Designing an antibody against a LuxR-type protein

How does an antibody grip a surface made of short stretches of helix and loop, dotted with charges of both signs? Polar groups are comfortable in water, so a binder that covers them must offer something in exchange. That is the problem posed by our target, an HTH luxR-type domain-containing protein from Micromonospora.

Here is the target: MTAPAAQAPAVEISPTDLRALRFLAAGYTVRQTGTRLGLTGSAIAMRLLRMREHIGATTNAHAIAIAVRTGQLDLTETTR

And here is the starting antibody Fv: VH: QVQLVQSGAELKKPGSSVKVSCKASGYSLTFKIINWVKQAPGQGLEWIGRILALNGSTHYNQDFKDKATLTVDKSTNTAYMELSSLRSEDTAVYYCARRADHSLRDWGQGTLVTVSS VL: DIQMTQSPSTLSASVGDRVTITCKASENVNDRLSWYQQKPGKAPKLLIYGASILHTGVPSRFSGSGSGTDFTLTISSLQPDDFATYYCGQLSLYSGTFGQGTKVEVK

Structure prediction before any mutation:
Amino acid sequence: MTAPAAQAPAVEISPTDLRALRFLAAGYTVRQTGTRLGLTGSAIAMRLLRMREHIGATTNAHAIAIAVRTGQLDLTETTR
Amino acid sequence: QVQLVQSGAELKKPGSSVKVSCKASGYSLTFKIINWVKQAPGQGLEWIGRILALNGSTHYNQDFKDKATLTVDKSTNTAYMELSSLRSEDTAVYYCARRADHSLRDWGQGTLVTVSS
Amino acid sequence: DIQMTQSPSTLSASVGDRVTITCKASENVNDRLSWYQQKPGKAPKLLIYGASILHTGVPSRFSGSGSGTDFTLTISSLQPDDFATYYCGQLSLYSGTFGQGTKVEVK
């Protein structure tokens, strides 16, 4: 019943990057997300850029969608 | 309230198979990864594999690739693990657990499978 | 495959002691390291993920540190409820490995 799996492997998203995506999905700005992670605005922006390049996402919203579709991010959990 | 409830203990003969169920309540399995873990008596934890319920994508520990088969029935919100060609070394408690953030967050209560001649 | 080696295998301690358990990965796992607590007859329970992030509802006396290959779980002041077996584990979409466990028992 399931379609054949794609040959390209899913790309791991680090625990810290998943926390960042969870805050963004909860409506926090990039700066606010950085504050929650103990990072400056420029540091969190660069971290998110590197994460997007790593997983092939064009935007943070695209990164959230990828994380959810691959089961790495569960948006029903409480944001911390 | 989120729970994973597993099927009851099984007593099986060598050579037979067993299918352990893991039913989720309080959330849908559709976008979740369910992992399975073996714990033989008095031993530590051994990862069996995982399944993404959305599309049935699986990955197995090499030691279990010819032993375990993972499936999900989305209509009943239940994950399954089938163990084939049972032998005495398959006697263990088997857990299902939901992955989040590279960790196993919600664990089922465990299912004891005993294989004896 | 990634091997996870815990030390010590058994640790005798008294209530109030500071307890330290270490976990060494055979290769770099970055911060993809979790700690679990298990009591006899019960399923494991998540304590810490991402090497240092405390899971919801876990007492603040538990903390985790490390990255790469060397990780530590610390219980700052051991309580009666903390006598249990502890496991570290690494998990990805393609791999999962646990340490052999550390039993923390009454001195």
């Amino acid at each position: 019943m399931t379609a054949p799996a794609a040959q390209a492997p899913a790309v791991e998203i680090s625990p810290t990057d998943l926390r960042a995506l969870r805050f963004l999905a909860a409506g926090y700005t990039v700066r606010q997300t950085g504050t929650r992670l103990g990072l400056t605005g420029s540091a969190i922006a660069m971290r998110l850029l590197r994460m997007r390049e790593h997983i092939g996402a064009t935007t943070n919203a695209h990164a959230i969608a990828i994380a959810v579709r691959t089961g790495q991010l569960d948006l029903t959990e409480t944001t911390r | 309230q989120v729970q994973l409830v597993q099927s009851g203990a099984e007593l099986k003969k060598p050579g037979s198979s067993v299918k352990v169920s893991c039913k989720a309540s309080g959330y849908s399995l559709t976008f979740k990864i369910i992992n399975w873990v073996k714990q033989a008596p008095g031993q530590g934890l051994e990862w069996i594999g995982r399944i993404l319920a959305l599309n049935g994508s699986t990955h197995y520990n090499q030691d279990f690739k010819d032993k375990a088969t993972l499936t999900v029935d989305k209509s009943t919100n239940t994950a399954y693990m089938e163990l084939s060609s049972l032998r005495s070394e398959d006697t263990a408690v088997y857990y299902c657990a939901r992955r989040a953030d590279h960790s196993l967050r919600d664990w089922g209560q465990g299912t004891l499978v005993t294989v004896s001649s | 495959d990634i091997q996870m080696t815990q030390s010590p295998s058994t640790l005798s301690a008294s209530v109030g002691d500071r307890v330290t358990i270490t976990c060494k990965a055979s290769e770099n796992v970055n911060d993809r390291l979790s700690w679990y607590q298990q009591k006899p007859g019960k399923a494991p329970k998540l304590l810490i993920y991402g090497a240092s992030i405390l899971h919801t509802g876990v007492p603040s006396r538990f903390s985790g540190s490390g990255s790469g290959t060397d990780f530590t779980l610390t219980i700052s002041s051991l309580q009666p409820d903390d006598f249990a077996t502890y496991y570290c584990g690494q998990l990805s979409l393609y791999s999962g490995t646990f340490g052999q466990g550390t039993k923390v028992e009454v001195k």

Structures and binding changes alike are computed rather than measured, reflecting how a prediction model rates each variant's interface. H: and L: mark the antibody's heavy and light chains, each numbered sequentially, and residues without a prefix belong to the target.

We begin with H:F31→N, in CDR-H1, and predicted affinity rises. The starting antibody cannot be placed reliably on the target, so we have no earlier contacts to compare. The asparagine rests against R69, and its backbone hydrogen-bonds to that of G71. Perhaps the smaller side chain lets the backbones meet. This becomes the running best.

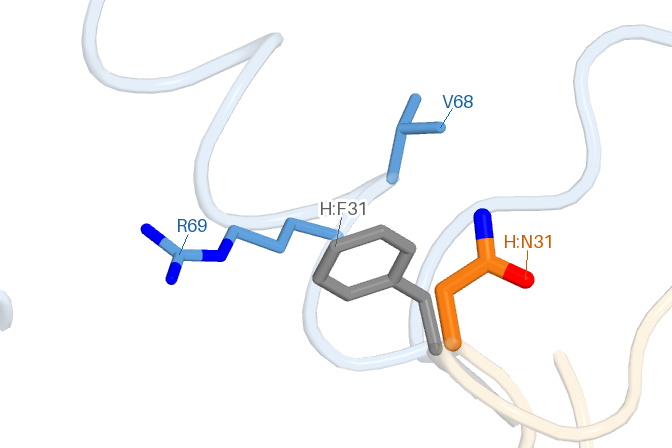
H:F31→N near V68 and R69, with the old binder laid onto the new pose, the old side chain gray, the new one orange and target residues blue. Dashes in these pictures mark polar contacts in a single prediction; the description keeps to bonds found in a majority of the models.

Next comes H:R99→Q/L:N30→G/L:D31→E, which raises predicted affinity. In CDR-H3, H:Q99 gives up a salt bridge to E12 and only grazes G71. In CDR-L1, L:30 has no lasting contact either way, and L:31 eases off P15. Elsewhere, H:H102 meets S14, and H:R105 no longer sits near R22. Relief of that repulsion may outweigh the lost bridge, though we cannot credit any one swap. All three carry forward.

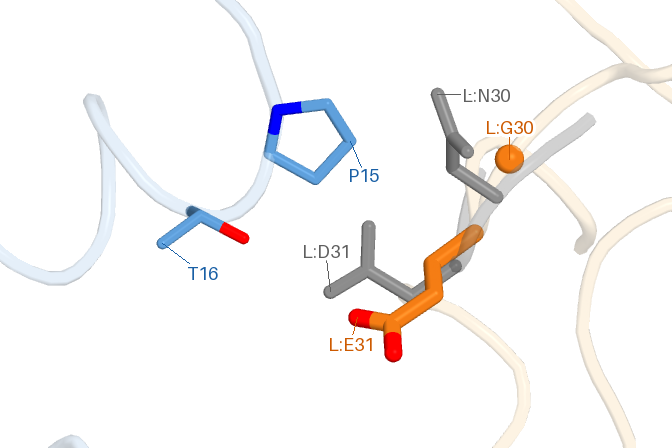
L:D31→E/L:N30→G, shown with target residues P15 and T16.

With H:G56→Q/H:S57→L, in CDR-H2, predicted affinity falls sharply. The glutamine, like the glycine, finds no steady partner, while the leucine firms up a faint contact with P9. But H:I33 comes off Q72, H:L52 off A10 and H:H102 off S14. The added bulk, or the loss of glycine's flexibility, may disturb the wider fit. We leave both swaps behind.

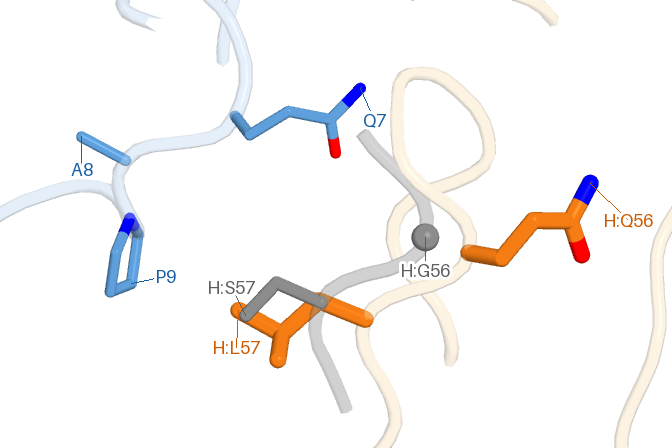
H:G56→Q/H:S57→L, shown with target residues Q7, A8 and P9.

The candidate H:N31→F/H:H102→F lowers predicted affinity. H:F31 lies against V68 and R69 without the backbone bond to G71. In CDR-H3, H:F102 touches E12, P15 and L18, but its ring cannot make histidine's hydrogen bonds to E12 and the I13 backbone. The pose shifts, and the new packing apparently fails to repay the lost bonds. The running best stands.

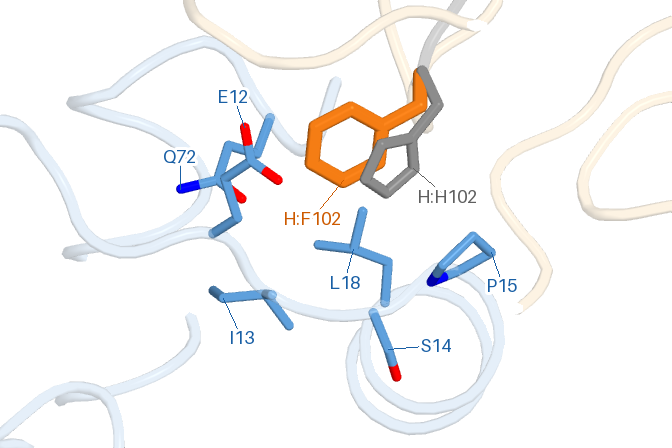
H:H102→F among target residues E12, I13, P15 and L18.

For H:L52→M/L:L54→Y/L:L93→I, predicted affinity drops steeply. H:52, in CDR-H2, moves from A10 to T70. L:54, in CDR-L2, loses its backbone hydrogen bond to R80, while L:93, in CDR-L3, keeps its contacts. Salt bridges form to D74 and E77, but H:N31 lets go of R69 and G71, and H:I33 of Q72. Those losses probably matter more, and we keep none of these swaps.

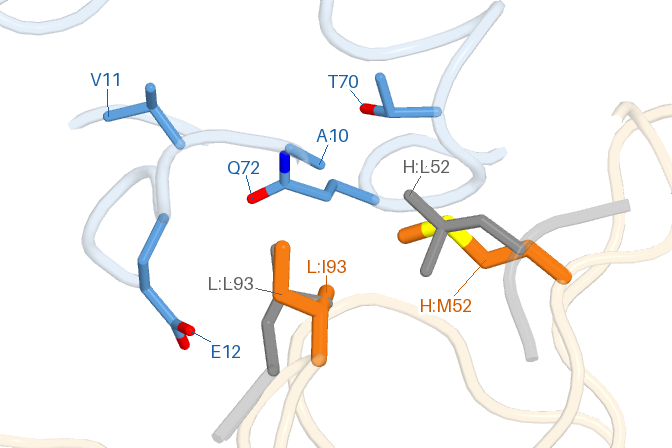
L:L93→I/H:L52→M near target residues A10, E12, T70 and Q72.

Now take H:N31→S/H:A100→G, where predicted affinity falls a long way. The serine hydrogen-bonds to D74, abandoning R69 and G71, and the glycine in CDR-H3 loses alanine's light touch on G71, Q72 and D74. The antibody shifts, and the backbone bond between H:D101 and Q72 breaks. Either swap could be responsible, and both are dropped.

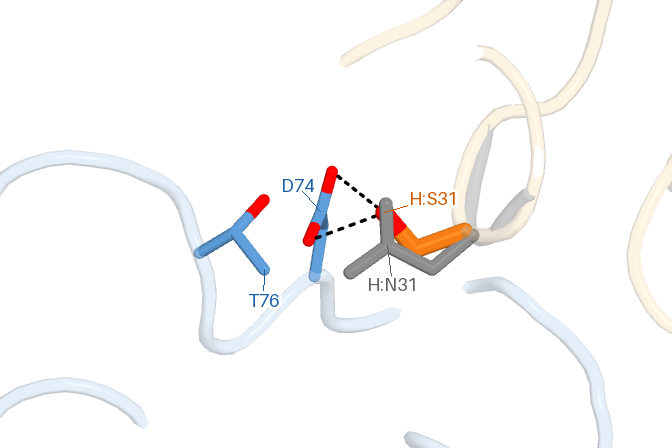
H:N31→S near target residues D74 and T76, with the old binder laid onto the new pose.

H:N31→F/L:E31→D/L:S95→G brings a large fall in predicted affinity. L:D31 gains a hydrogen bond to T16 and sits against P15, while L:95 stays out of contact. But H:F31 trades R69 and G71 for V68, the pose moves, and H:H102 loses its bond to E12. This fits a preference for asparagine at H:31, although the other swaps may contribute. Nothing carries forward.

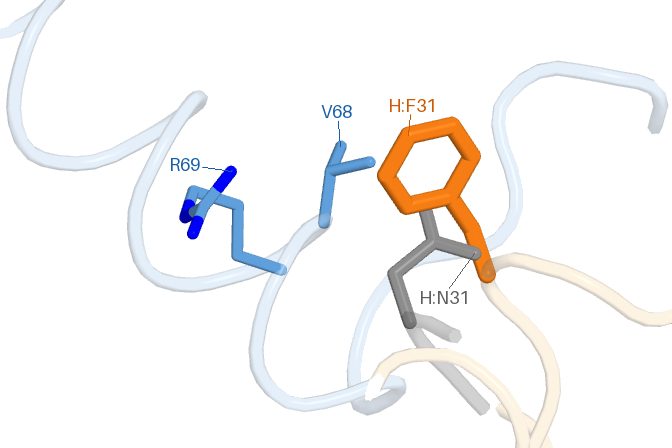
H:N31→F beside target residues V68 and R69.

With the single swap H:R105→H, in CDR-H3, predicted affinity falls. The arginine lies along E77 and forms a salt bridge with it, whereas histidine, shorter and mostly neutral, hardly reaches it. H:I33 also leaves Q72, and L:I53 leaves R80. This position seems to need length and positive charge, so the arginine stays.

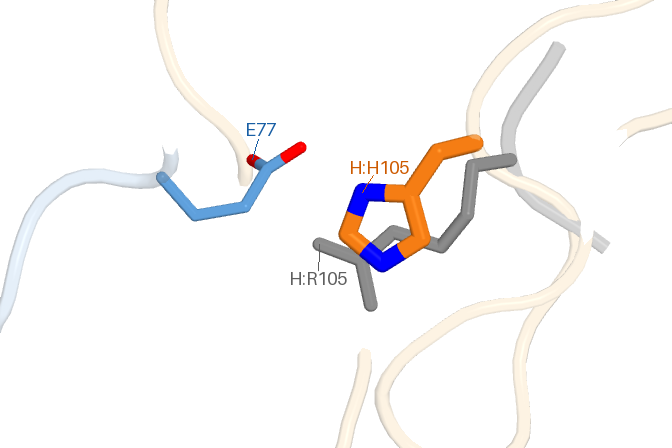
H:R105→H beside target residue E77.

H:H102→Y/L:R32→K/L:L93→H sends predicted affinity far down. The tyrosine keeps the bond to the I13 backbone but hydrogen-bonds to Q72 in place of E12. L:K32 stays on P15 and adds a salt bridge to E12, while L:H93 stops packing against E12. Locally that looks like a fair trade, but the pose shifts, pulling H:N31 off R69 and G71 and H:I33 off Q72. That displacement is the likely cost, and we discard the candidate.

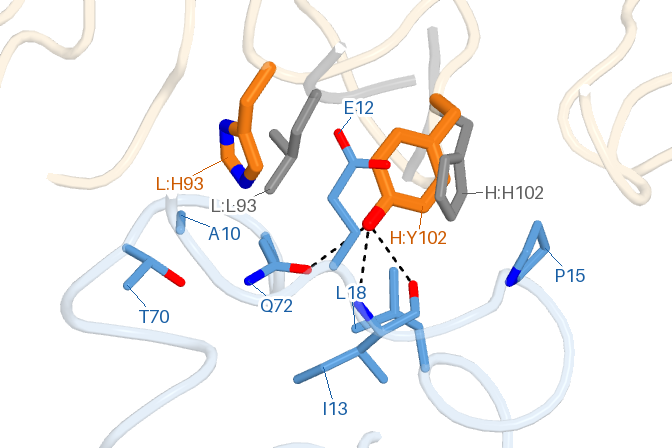
H:H102→Y/L:L93→H among target residues A10, E12, I13 and Q72.

What about H:H102→M alone? Predicted affinity falls sharply. Methionine contacts E12, P15 and Q72 but makes neither of histidine's hydrogen bonds, and H:N31 and H:I33 slip as before. Phenylalanine, tyrosine and methionine here all come with a shifted pose, suggesting that histidine's compact, polar ring helps position the antibody. We keep the histidine.

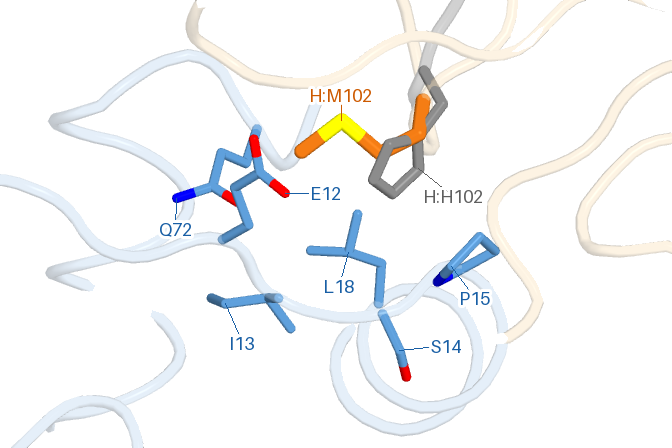
H:H102→M among target residues E12, I13, P15 and Q72.

Under H:L54→E/H:R98→Y/L:I53→Q, predicted affinity declines. H:E54 loses leucine's contact with R69, despite offering the opposite charge. H:Y98 replaces a salt bridge to D74 with a hydrogen bond and packing, and L:Q53 turns from R80 to hydrogen-bond with R19. The bond from H:N31 to G71 also goes. The new polar contacts seem too little compensation, and the running best holds.

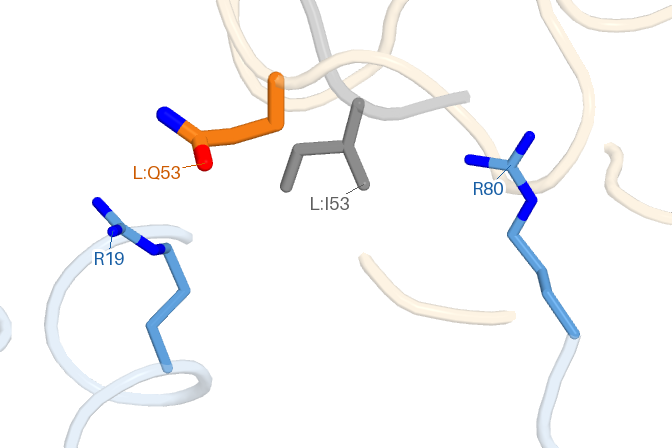
L:I53→Q, shown with target residues R19 and R80.

With L:I53→L/L:H55→K, both in CDR-L2, predicted affinity rises. The leucine settles against R19 rather than R80, and the lysine brushes E77, as histidine did, along with R80. H:R105 now presses on D74 and L:E31 on P15, although H:D101 comes close to the like charge of D74. Leucine may suit the hydrocarbon stem of R19, and lysine the nearby acid, but we cannot separate their effects. Both join the running best.

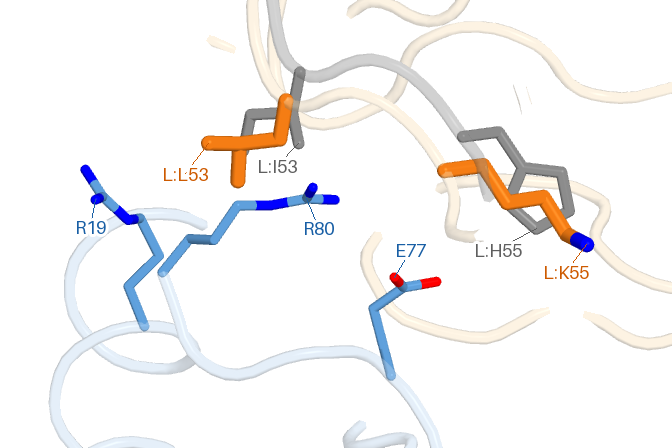
L:I53→L/L:H55→K near target residues R19, E77 and R80.

H:A100→S adds just a hydroxyl, and predicted affinity plunges. In the running best, the alanine nestles against D74. Serine instead hydrogen-bonds to the D74 backbone, while H:D101 loses its own bond to that backbone and H:I33 leaves Q72. The hydroxyl may be displacing its neighbour. Together with the earlier glycine candidate, this suggests that a plain methyl fits here, and alanine remains.

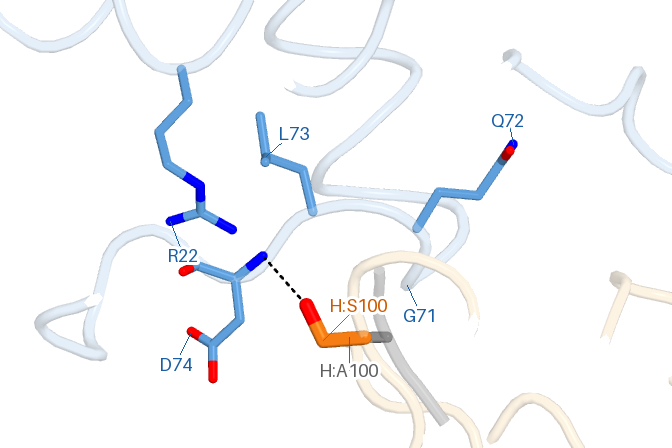
H:A100→S near target residues G71, Q72, L73 and D74.

H:L54→Y, in CDR-H2, leaves predicted affinity about level. Tyrosine preserves leucine's packing against R69 and adds a hydrogen bond to it, which may merely replace one with water. The swap is not carried forward.

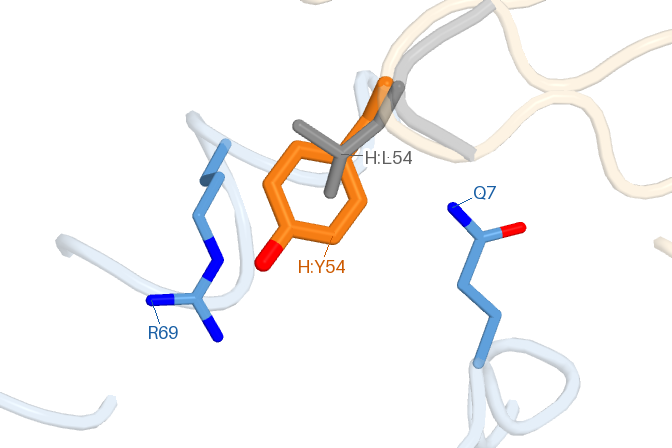
H:L54→Y beside target residues Q7 and R69.

After L:T56→H/L:S92→R, predicted affinity is essentially unchanged. L:H56 loses threonine's hydrogen bonds to E77 and T78, and L:R92 only skims E12, as serine did. The bonds from H:D101 to the D74 backbone and from H:H102 to E12 vanish too. The contacts do not explain this result, and it warns us against pinning earlier falls on either bond alone. The running best stays.

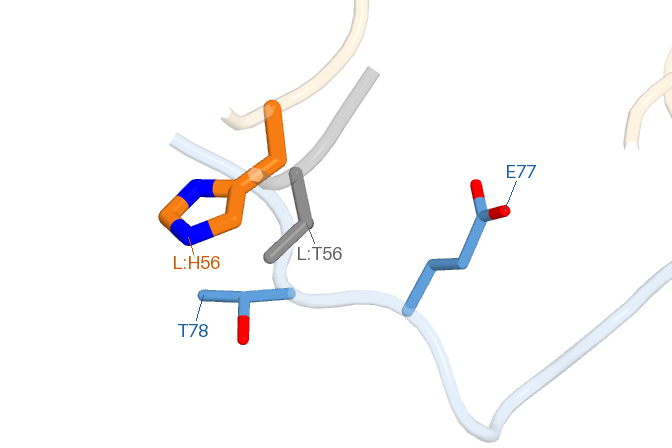
L:T56→H beside target residues E77 and T78.

The overall best therefore carries H:F31→N/H:R99→Q/L:N30→G/L:D31→E/L:I53→L/L:H55→K. Its predicted affinity is far above that of the start, and its interface is modelled with confidence.

Here is its sequence: VH: QVQLVQSGAELKKPGSSVKVSCKASGYSLTNKIINWVKQAPGQGLEWIGRILALNGSTHYNQDFKDKATLTVDKSTNTAYMELSSLRSEDTAVYYCARQADHSLRDWGQGTLVTVSS VL: DIQMTQSPSTLSASVGDRVTITCKASENVGERLSWYQQKPGKAPKLLIYGASLLKTGVPSRFSGSGSGTDFTLTISSLQPDDFATYYCGQLSLYSGTFGQGTKVEVK

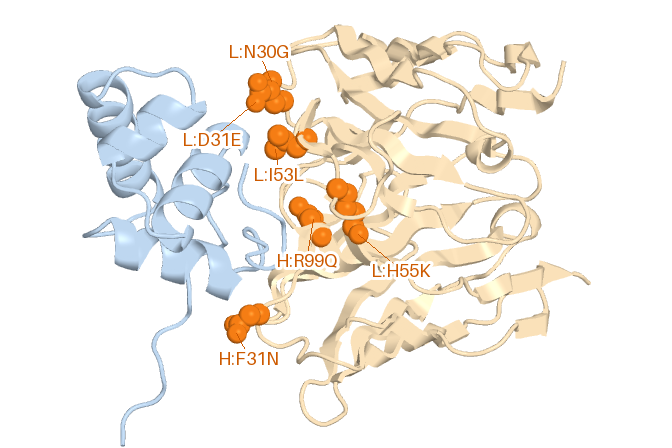
The whole final complex, with the target pale blue, the binder pale orange and side chains that differ from the start as orange spheres.

So what does this target want? The predictions favor a heavy chain seated along R69 to Q72, with asparagine at H:31 and leucine or tyrosine at H:54. They also favor H:I33 against Q72, a contact missing from every candidate whose predicted affinity falls, although H:I33 itself is never swapped. In CDR-H3, they favor a small, nonpolar alanine at H:100, histidine at H:102 facing E12 and I13, and arginine at H:105 reaching D74 and E77. Salt bridges from H:R98 to D74 and from H:D101 to R22 complete that loop's modelled grip.

Around this core, the favored design places leucines at H:52 and L:93 against A10, a leucine at L:53 against R19, and a positive charge at L:32 beside E12. The predictions argue against phenylalanine at H:31, a hydroxyl at H:100, a greasy or bulkier replacement at H:102 and a short, neutral one at H:105. Above all, they disfavor gaining a salt bridge or hydrogen bond at the price of unseating the heavy chain from G71 and Q72.